# Mutations in a minibinder against a DUF1413 domain-containing protein

The target is a DUF1413 domain-containing protein from Bacillota.

Target sequence: MIITSETSLSDLFEIAIKATKDLSPNEEFIVKDLFRGFEWNRIPKGNRTKLGSQFFTYVNSNKCENIIALGKTAQNQQRYKSTI

Starting binder sequence: GLSKKELIDKLHEIFEKYADVKESVVVKLIEEAFGIKLSKKALKIIEDWLDEQYGPVTKEDIEKFIDRVLKANAEDQ

Folding the sequences together gives this model.
């Protein structure tokens, strides 16, 4: 799928979840890292915020057993770690 | 003028309501609350924070952000 400024939040979320499948154990990341740099730059700021909030909710849900939330960066980006 | 607590509450309300918050709004509120003019270094911290942050913003996040801005501003005095 080619990401554009019009790609839906639900599609972006699904792409993010799929990308986490390629993480190694103990690998730390922020949601931005789940996209190639040019892909992330295409996402409007409002949708980056909504995606970040949706991903955080998913990680804290009982549906996510392989990612834990850590602290935040100085730029208030939520950090995560893959547990498997 | 606003107290620090009132500023945090007001910024929190704005971040909850708007997904893309303008730098000028944040700068104006901070300058009015503290009666100051922000330095170039402090303005850069605000710009970078607003550009790079995403996801939920808590009152604690806002307090830490304000403290960083004020520290940077004081260092240029």
């Amino acid at each position: 799928m080619i990401i554009t400024s019009e790609t839906s939040l639900s599609d972006l979320f699904e792409i993010a979840i799929k990308a986490t499948k390629d993480l190694s154990p103990n690998e730390e990341f922020i949601v931005k890292d789940l996209f190639r740099g040019f892909e992330w730059n295409r996402i409007p700021k409002g949708n980056r915020t909504k995606l970040g909030s949706q991903f955080f909710t998913y990680v804290n849900s009982n549906k996510c057993e392989n990612i834990i939330a850590l602290g935040k960066t100085a730029q208030n980006q939520q950090r995560y770690k893959s547990t498997i | 003028g606003l107290s620090k607590k009132e500023l945090i509450d007001k910024l929190h309300e704005i971040f909850e309501k708007y997904a893309d918050v303008k730098e000028s709004v944040v700068v104006k509120l901070i300058e009015e609350a503290f009666g100051i003019k922000l330095s170039k270094k402090a303005l850069k911290i605000i710009e970078d924070w607003l550009d790079e942050q995403y996801g939920p913003v808590t009152k604690e996040d806002i307090e830490k952000f304000i403290d960083r801005v004020l520290k940077a501003n004081a260092e240029d005095q």

All structures and effects described here are computed rather than measured, with each outcome resting on a model's assessment of the predicted interface.

## Round 1: tyrosine in place of Glu52

Tyrosine in place of Glu52, in the binder's third helix, is predicted to be harmful. The glutamate rests against target Gln75, and its backbone hydrogen-bonds to target Gln77. The variant cannot be placed reliably on the target, so what the ring does there is unknown. The starting design is kept.

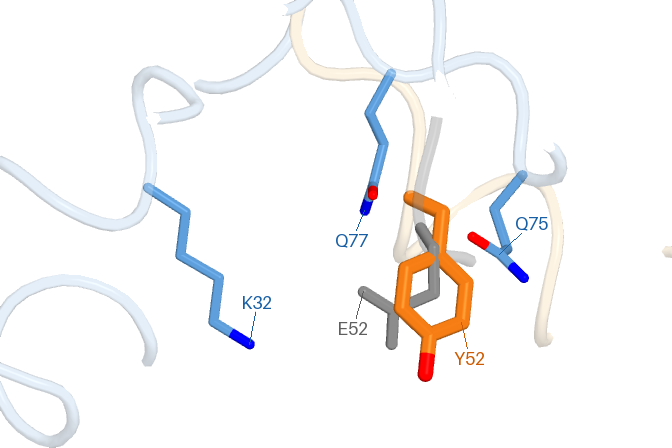
Tyrosine (orange) in place of binder Glu52 (gray), with target Lys32, Gln75 and Gln77 in blue. Dashes in these pictures mark polar contacts in a single prediction; the text counts only contacts that most of the models share.

## Round 2: tyrosine in place of Leu50

With tyrosine in place of Leu50, also in the third helix, the binder underperforms the starting design in silico. Leu50 reaches target Lys45 only through a backbone hydrogen bond. The variant's binding mode is uncertain, but the larger side chain may disturb the helix that presents this backbone.

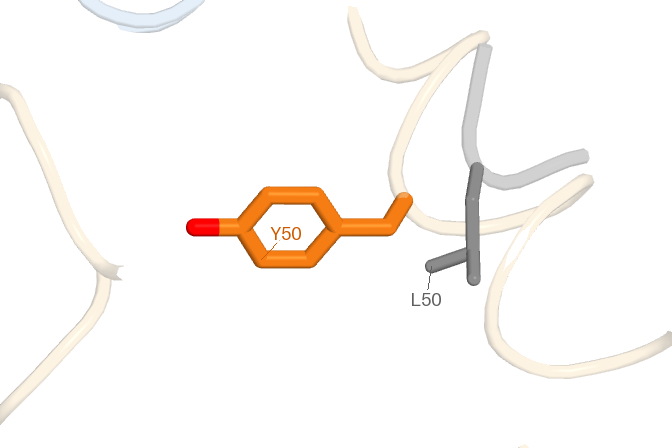
Tyrosine in place of binder Leu50, with no target residue near enough to draw.

## Round 3: glutamate in place of Asp20, methionine in place of Leu50

Glutamate in place of Asp20, together with methionine in place of Leu50, is expected to hurt. Asp20, in a binder loop, lies against target Lys45, the residue that the Leu50 backbone engages. Although both mutations are conservative, no dependable complex emerges, and their effects cannot be separated.

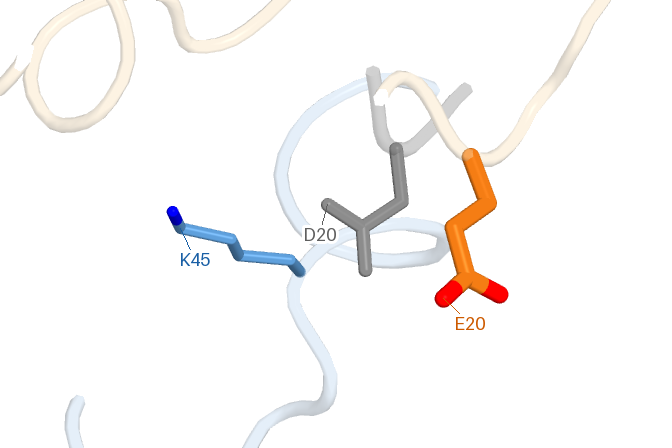
Glutamate in place of binder Asp20, overlaid on the earlier design's pose, with target Lys45.

## Round 4: serine in place of both Gly55 and Arg68

A design with serine in place of both Gly55 and Arg68 is expected to be a weaker binder. The loop glycine only grazes target Thr49, Gly52 and Ser53, while Arg68, in the binder's fourth helix, hydrogen-bonds to the backbone of target Ala74. Serine is probably too short to keep that bond, though the modelled complex is too uncertain to confirm it.

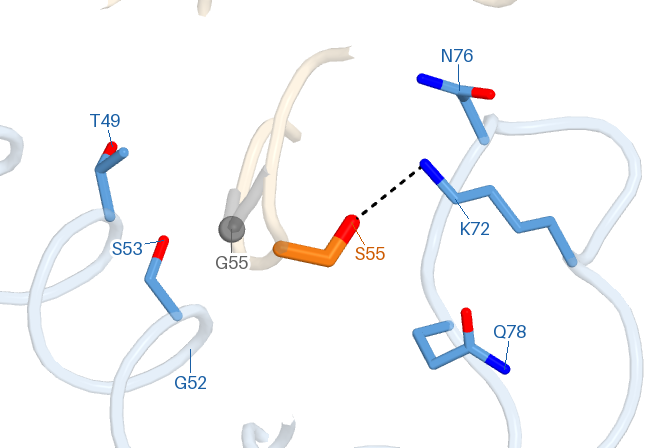
Serine in place of binder Gly55, with target Thr49, Gly52, Ser53, Lys72, Asn76 and Gln78.

## Round 5: valine in place of Asp20

Valine in place of binder Asp20 is predicted to be damaging. It removes a negative charge beside target Lys45 and leaves the binder without a well-defined position. The charge may matter, as may shape, since the glutamate-bearing variant of round 3 also underperforms. The starting design remains the best design so far.

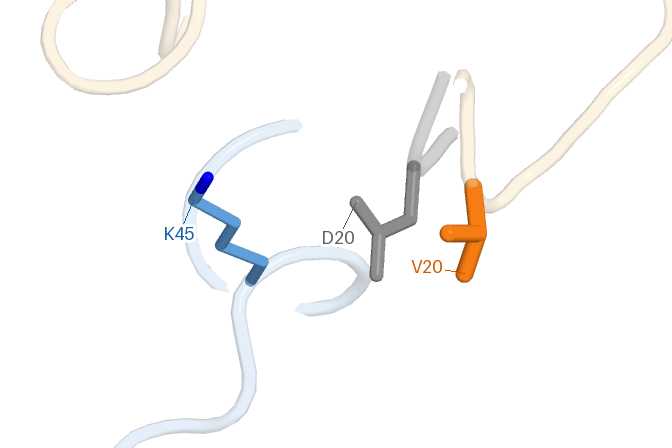
Valine in place of binder Asp20, overlaid on the earlier design's pose, with target Lys45.

## Round 6: aspartate in place of Tyr54, isoleucine in place of Pro56

With aspartate in place of Tyr54 and isoleucine in place of Pro56, the design is expected to be a much stronger binder. Both sit in the loop after the binder's third helix. The tyrosine lies against target Val31, Lys32, Trp40, Arg48 and Gln77 and hydrogen-bonds to the Lys32 backbone. Of these, aspartate keeps only Gln77, and it bonds instead to the backbone of target Gln78. Isoleucine preserves the proline's contact with target Phe56 and its backbone bond to target Lys72, and adds contact with target Ser53. Nearby, binder Glu52 trades its backbone bond to target Gln77 for packing against it.

A small acidic residue may suit this polar, lysine- and arginine-bearing surface better than an aromatic ring, but neither mutation can be credited alone. Both are carried forward.

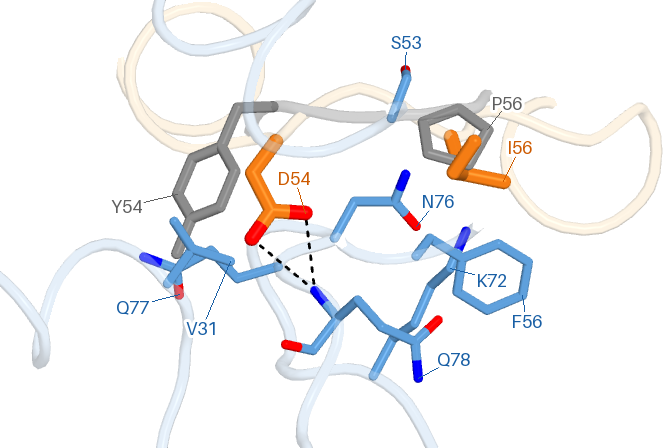
Aspartate and isoleucine in place of binder Tyr54 and Pro56, with target Val31, Ser53, Phe56, Lys72, Asn76, Gln77 and Gln78.

## Round 7: glycine in place of Ala19

Glycine in place of Ala19, in a binder loop, underperforms the round 6 design in silico. The backbone hydrogen bond to target Thr49 survives, but contact with target Gly46 and Lys50 goes with the methyl group. New contacts from binder Asp54 to target Gln78 and from binder Ile56 to target Lys72 apparently do not compensate.

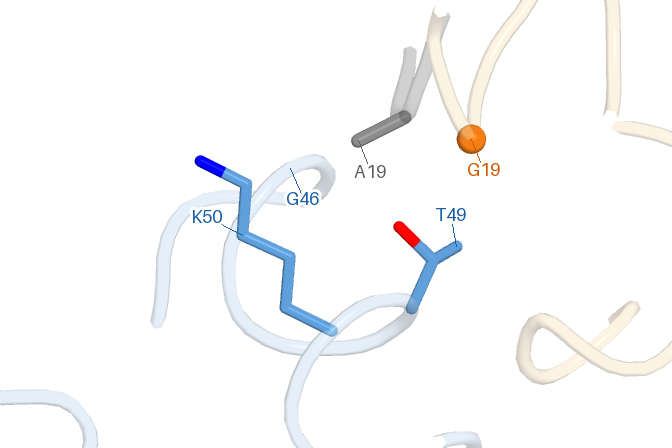
Glycine in place of binder Ala19, with target Gly46, Thr49 and Lys50.

## Round 8: tyrosine in place of Glu52, glutamine in place of Ile56

Combining tyrosine in place of Glu52 with glutamine in place of Ile56 is predicted to be very harmful. In the best design so far, Glu52 forms a salt bridge with target Lys32, hydrogen-bonds to target Gln77 and rests against target Gln75 and Gln77. The uncharged tyrosine retains only the Gln75 contact. Glutamine keeps the backbone bond to target Lys72 but loses target Ser53 and Phe56. Losses at either site could contribute.

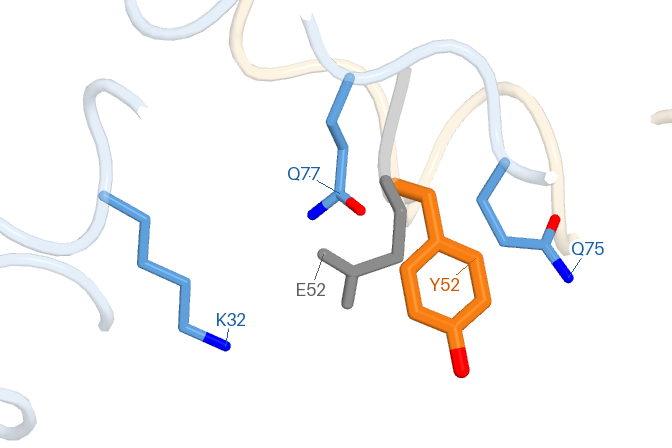
Tyrosine in place of binder Glu52, with target Lys32, Gln75 and Gln77.

## Round 9: serine in place of Asp54

Serine in place of binder Asp54 is expected to hurt badly. Where aspartate touches target Gln77 and bonds to the target Gln78 backbone, serine yields no trustworthy arrangement of the two chains. Being small and polar thus seems insufficient, and the carboxylate's reach or charge probably matters.

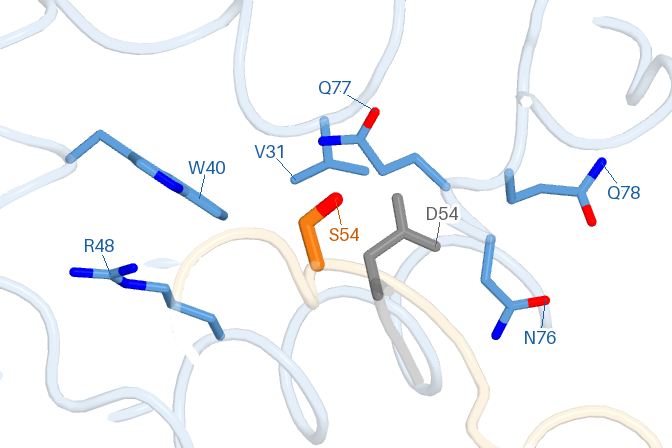
Serine in place of binder Asp54, with target Val31, Trp40, Arg48, Asn76, Gln77 and Gln78.

## Round 10: histidine in place of Ala19, glutamine in place of Asp61

Histidine in place of Ala19 and glutamine in place of Asp61 are expected to give a much weaker binder. Ala19 sits against the target helix carrying Gly46 and Lys50. Asp61, in the binder's fourth helix, contacts target Lys72 and Asn76 and forms a salt bridge with that lysine. Neutral glutamine cannot supply the bridge, a plausible cause, but the variant has no reliable placement and histidine may share the blame.

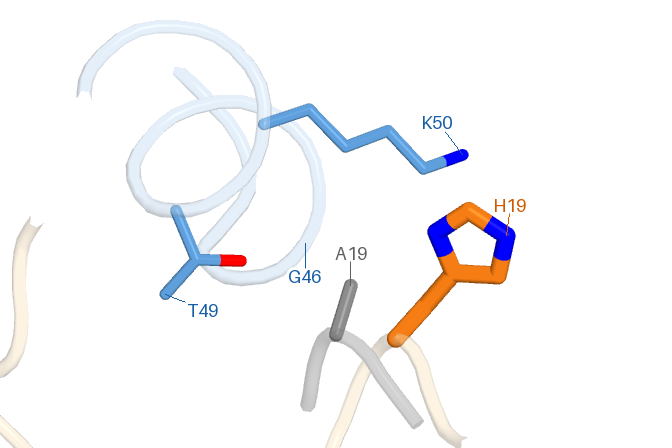
Histidine in place of binder Ala19, overlaid on the earlier design's pose, with target Gly46, Thr49 and Lys50.

## Round 11: glycine in place of Ala19, phenylalanine in place of Trp49

Glycine in place of Ala19 with phenylalanine in place of Trp49 is predicted to be severely damaging. Glycine again gives up target Gly46 and Lys50. In the binder's third helix, phenylalanine still touches target Asn76 but loses the tryptophan's packing and backbone bond with target Gln75. Binder Gln53 also parts from target Asn76, and binder Ile56 from target Ser53, while binder Asp54 and Ile56 pick up target Gln78. The drop exceeds that of glycine alone, suggesting that the larger indole ring is useful.

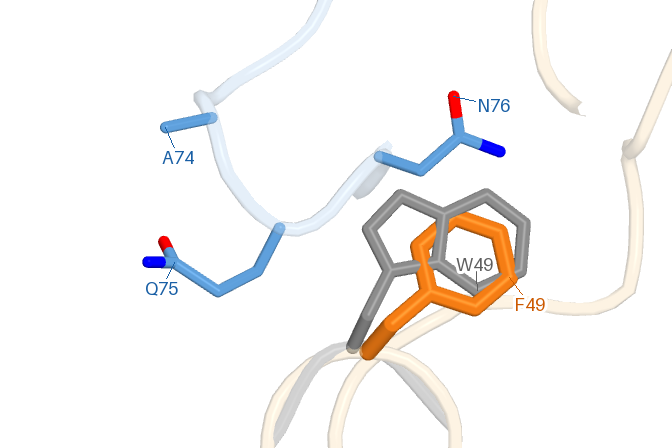
Phenylalanine in place of binder Trp49, with target Ala74, Gln75 and Asn76.

## Round 12: isoleucine in place of Ala19, leucine in place of Gln53

The variant with isoleucine in place of Ala19 and leucine in place of Gln53 underperforms in silico. Despite its size, isoleucine only brushes target Gly46 and Lys50, and it lacks the backbone bond to target Thr49. Leucine keeps the loop's backbone-to-backbone bond with target Gln75 but loses the backbone bond to target Lys45 and contact with target Asn76. Branched aliphatic side chains may fit poorly at either site.

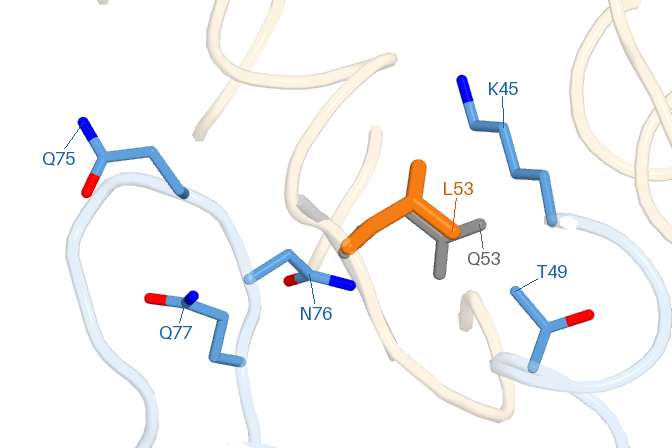
Leucine in place of binder Gln53, with target Lys45, Thr49, Gln75, Asn76 and Gln77.

## Round 13: alanine in place of Leu50, glutamate in place of Val57

Alanine in place of Leu50 plus glutamate in place of Val57 is expected to hurt greatly. Leu50 offers target Lys45 only its backbone, and Val57, in the binder's loop, scarcely meets target Lys72 and Asn76. These contacts do not explain so large an effect, and the variant's position on the target is unresolved.

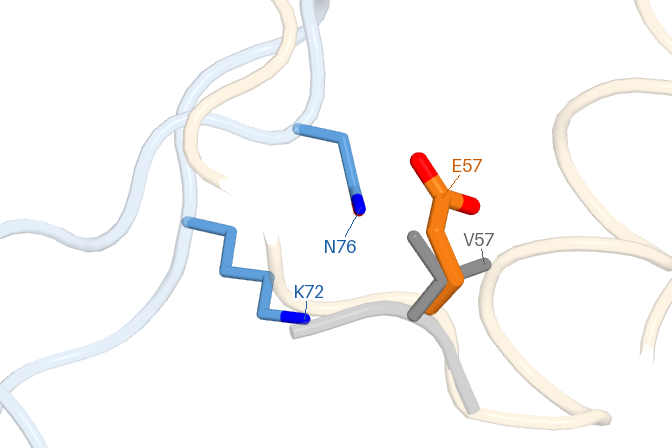
Glutamate in place of binder Val57, overlaid on the earlier design's pose, with target Lys72 and Asn76.

## Round 14: methionine in place of Gln53

Methionine in place of binder Gln53 outperforms the round 6 design in silico and is carried forward. It keeps the backbone bonds to target Lys45 and Gln75, loses contact with target Asn76 and adds nothing, so the contacts leave the gain unexplained. Its unbranched chain may preserve the loop's geometry better than leucine does.

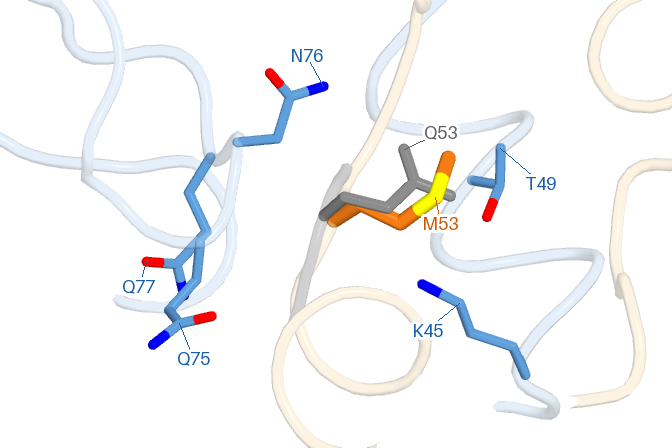
Methionine in place of binder Gln53, with target Lys45, Thr49, Gln75, Asn76 and Gln77.

## Round 15: methionine in place of Ala19, glycine in place of Asp54

Methionine in place of Ala19, alongside glycine in place of Asp54, is predicted to be highly damaging to the round 14 design. Glycine removes the side chain that engages target Gln77 and Gln78, and as in round 9, no credible complex results. Losing the aspartate could suffice, leaving methionine's effect near target Gly46 and Lys50 unknown.

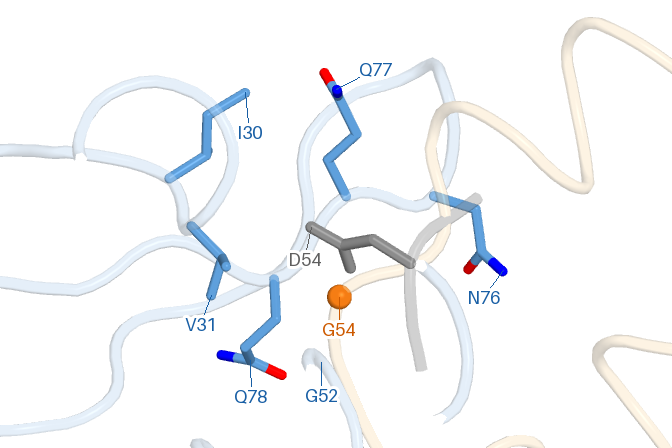
Glycine in place of binder Asp54, with target Ile30, Val31, Gly52, Asn76, Gln77 and Gln78.

## Round 16: tryptophan in place of Ala19, arginine in place of Ile56

Tryptophan in place of Ala19 with arginine in place of Ile56 is predicted to be advantageous, and both are kept. Tryptophan retains the alanine's contacts and backbone bond, and also spreads over target Thr49 and Ser53. Arginine keeps the backbone bond to target Lys72 but gives up target Ser53 and Phe56. Broader coverage of the target helix by the flat ring may outweigh that loss, although neither mutation is tested alone.

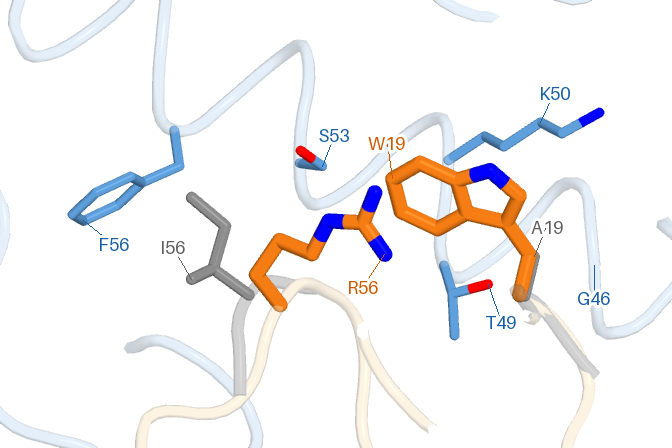
Tryptophan and arginine in place of binder Ala19 and Ile56, with target Gly46, Thr49, Lys50, Ser53 and Phe56.

## The resulting design and what the predictions favor

The best design overall comes from round 16. It differs from the start by Trp19, Met53, Asp54 and Arg56, has a confidently modelled interface and is expected to be a much stronger binder.

Final binder sequence: GLSKKELIDKLHEIFEKYWDVKESVVVKLIEEAFGIKLSKKALKIIEDWLDEMDGRVTKEDIEKFIDRVLKANAEDQ

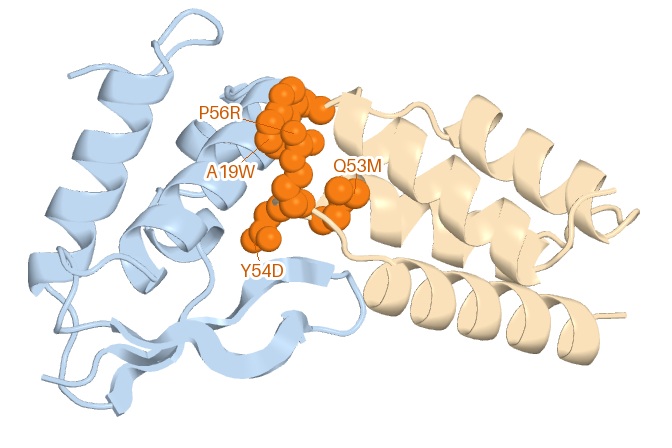
The whole final complex, with the target pale blue, the binder pale orange and the side chains that differ from the start as orange spheres.

The predictions favor acidic binder side chains around the target segment from Lys72 to Gln78. The clearest case is Asp54, which bonds to the target Gln78 backbone. Glu52 and Asp61 pair with target Lys32 and Lys72, respectively, though the evidence for Asp61 comes from a double mutation. Large aromatic rings appear to suit binder position 49, against target Gln75 and Asn76, and position 19, along the target helix from Gly46 to Ser53.

Binder backbone bonds from positions 19, 50, 51, 53 and 56 to target Thr49, Lys45, Gln75 and Lys72 carry much of the rest. Methionine is preferred at 53, arginine at 56 is supported only alongside Trp19, and Asp20, Leu50 and Arg68 are best retained. The predictions disfavor neutralizing the acidic positions, putting glycine at 19, shrinking the ring at 49 and introducing tyrosine at 50 or 52.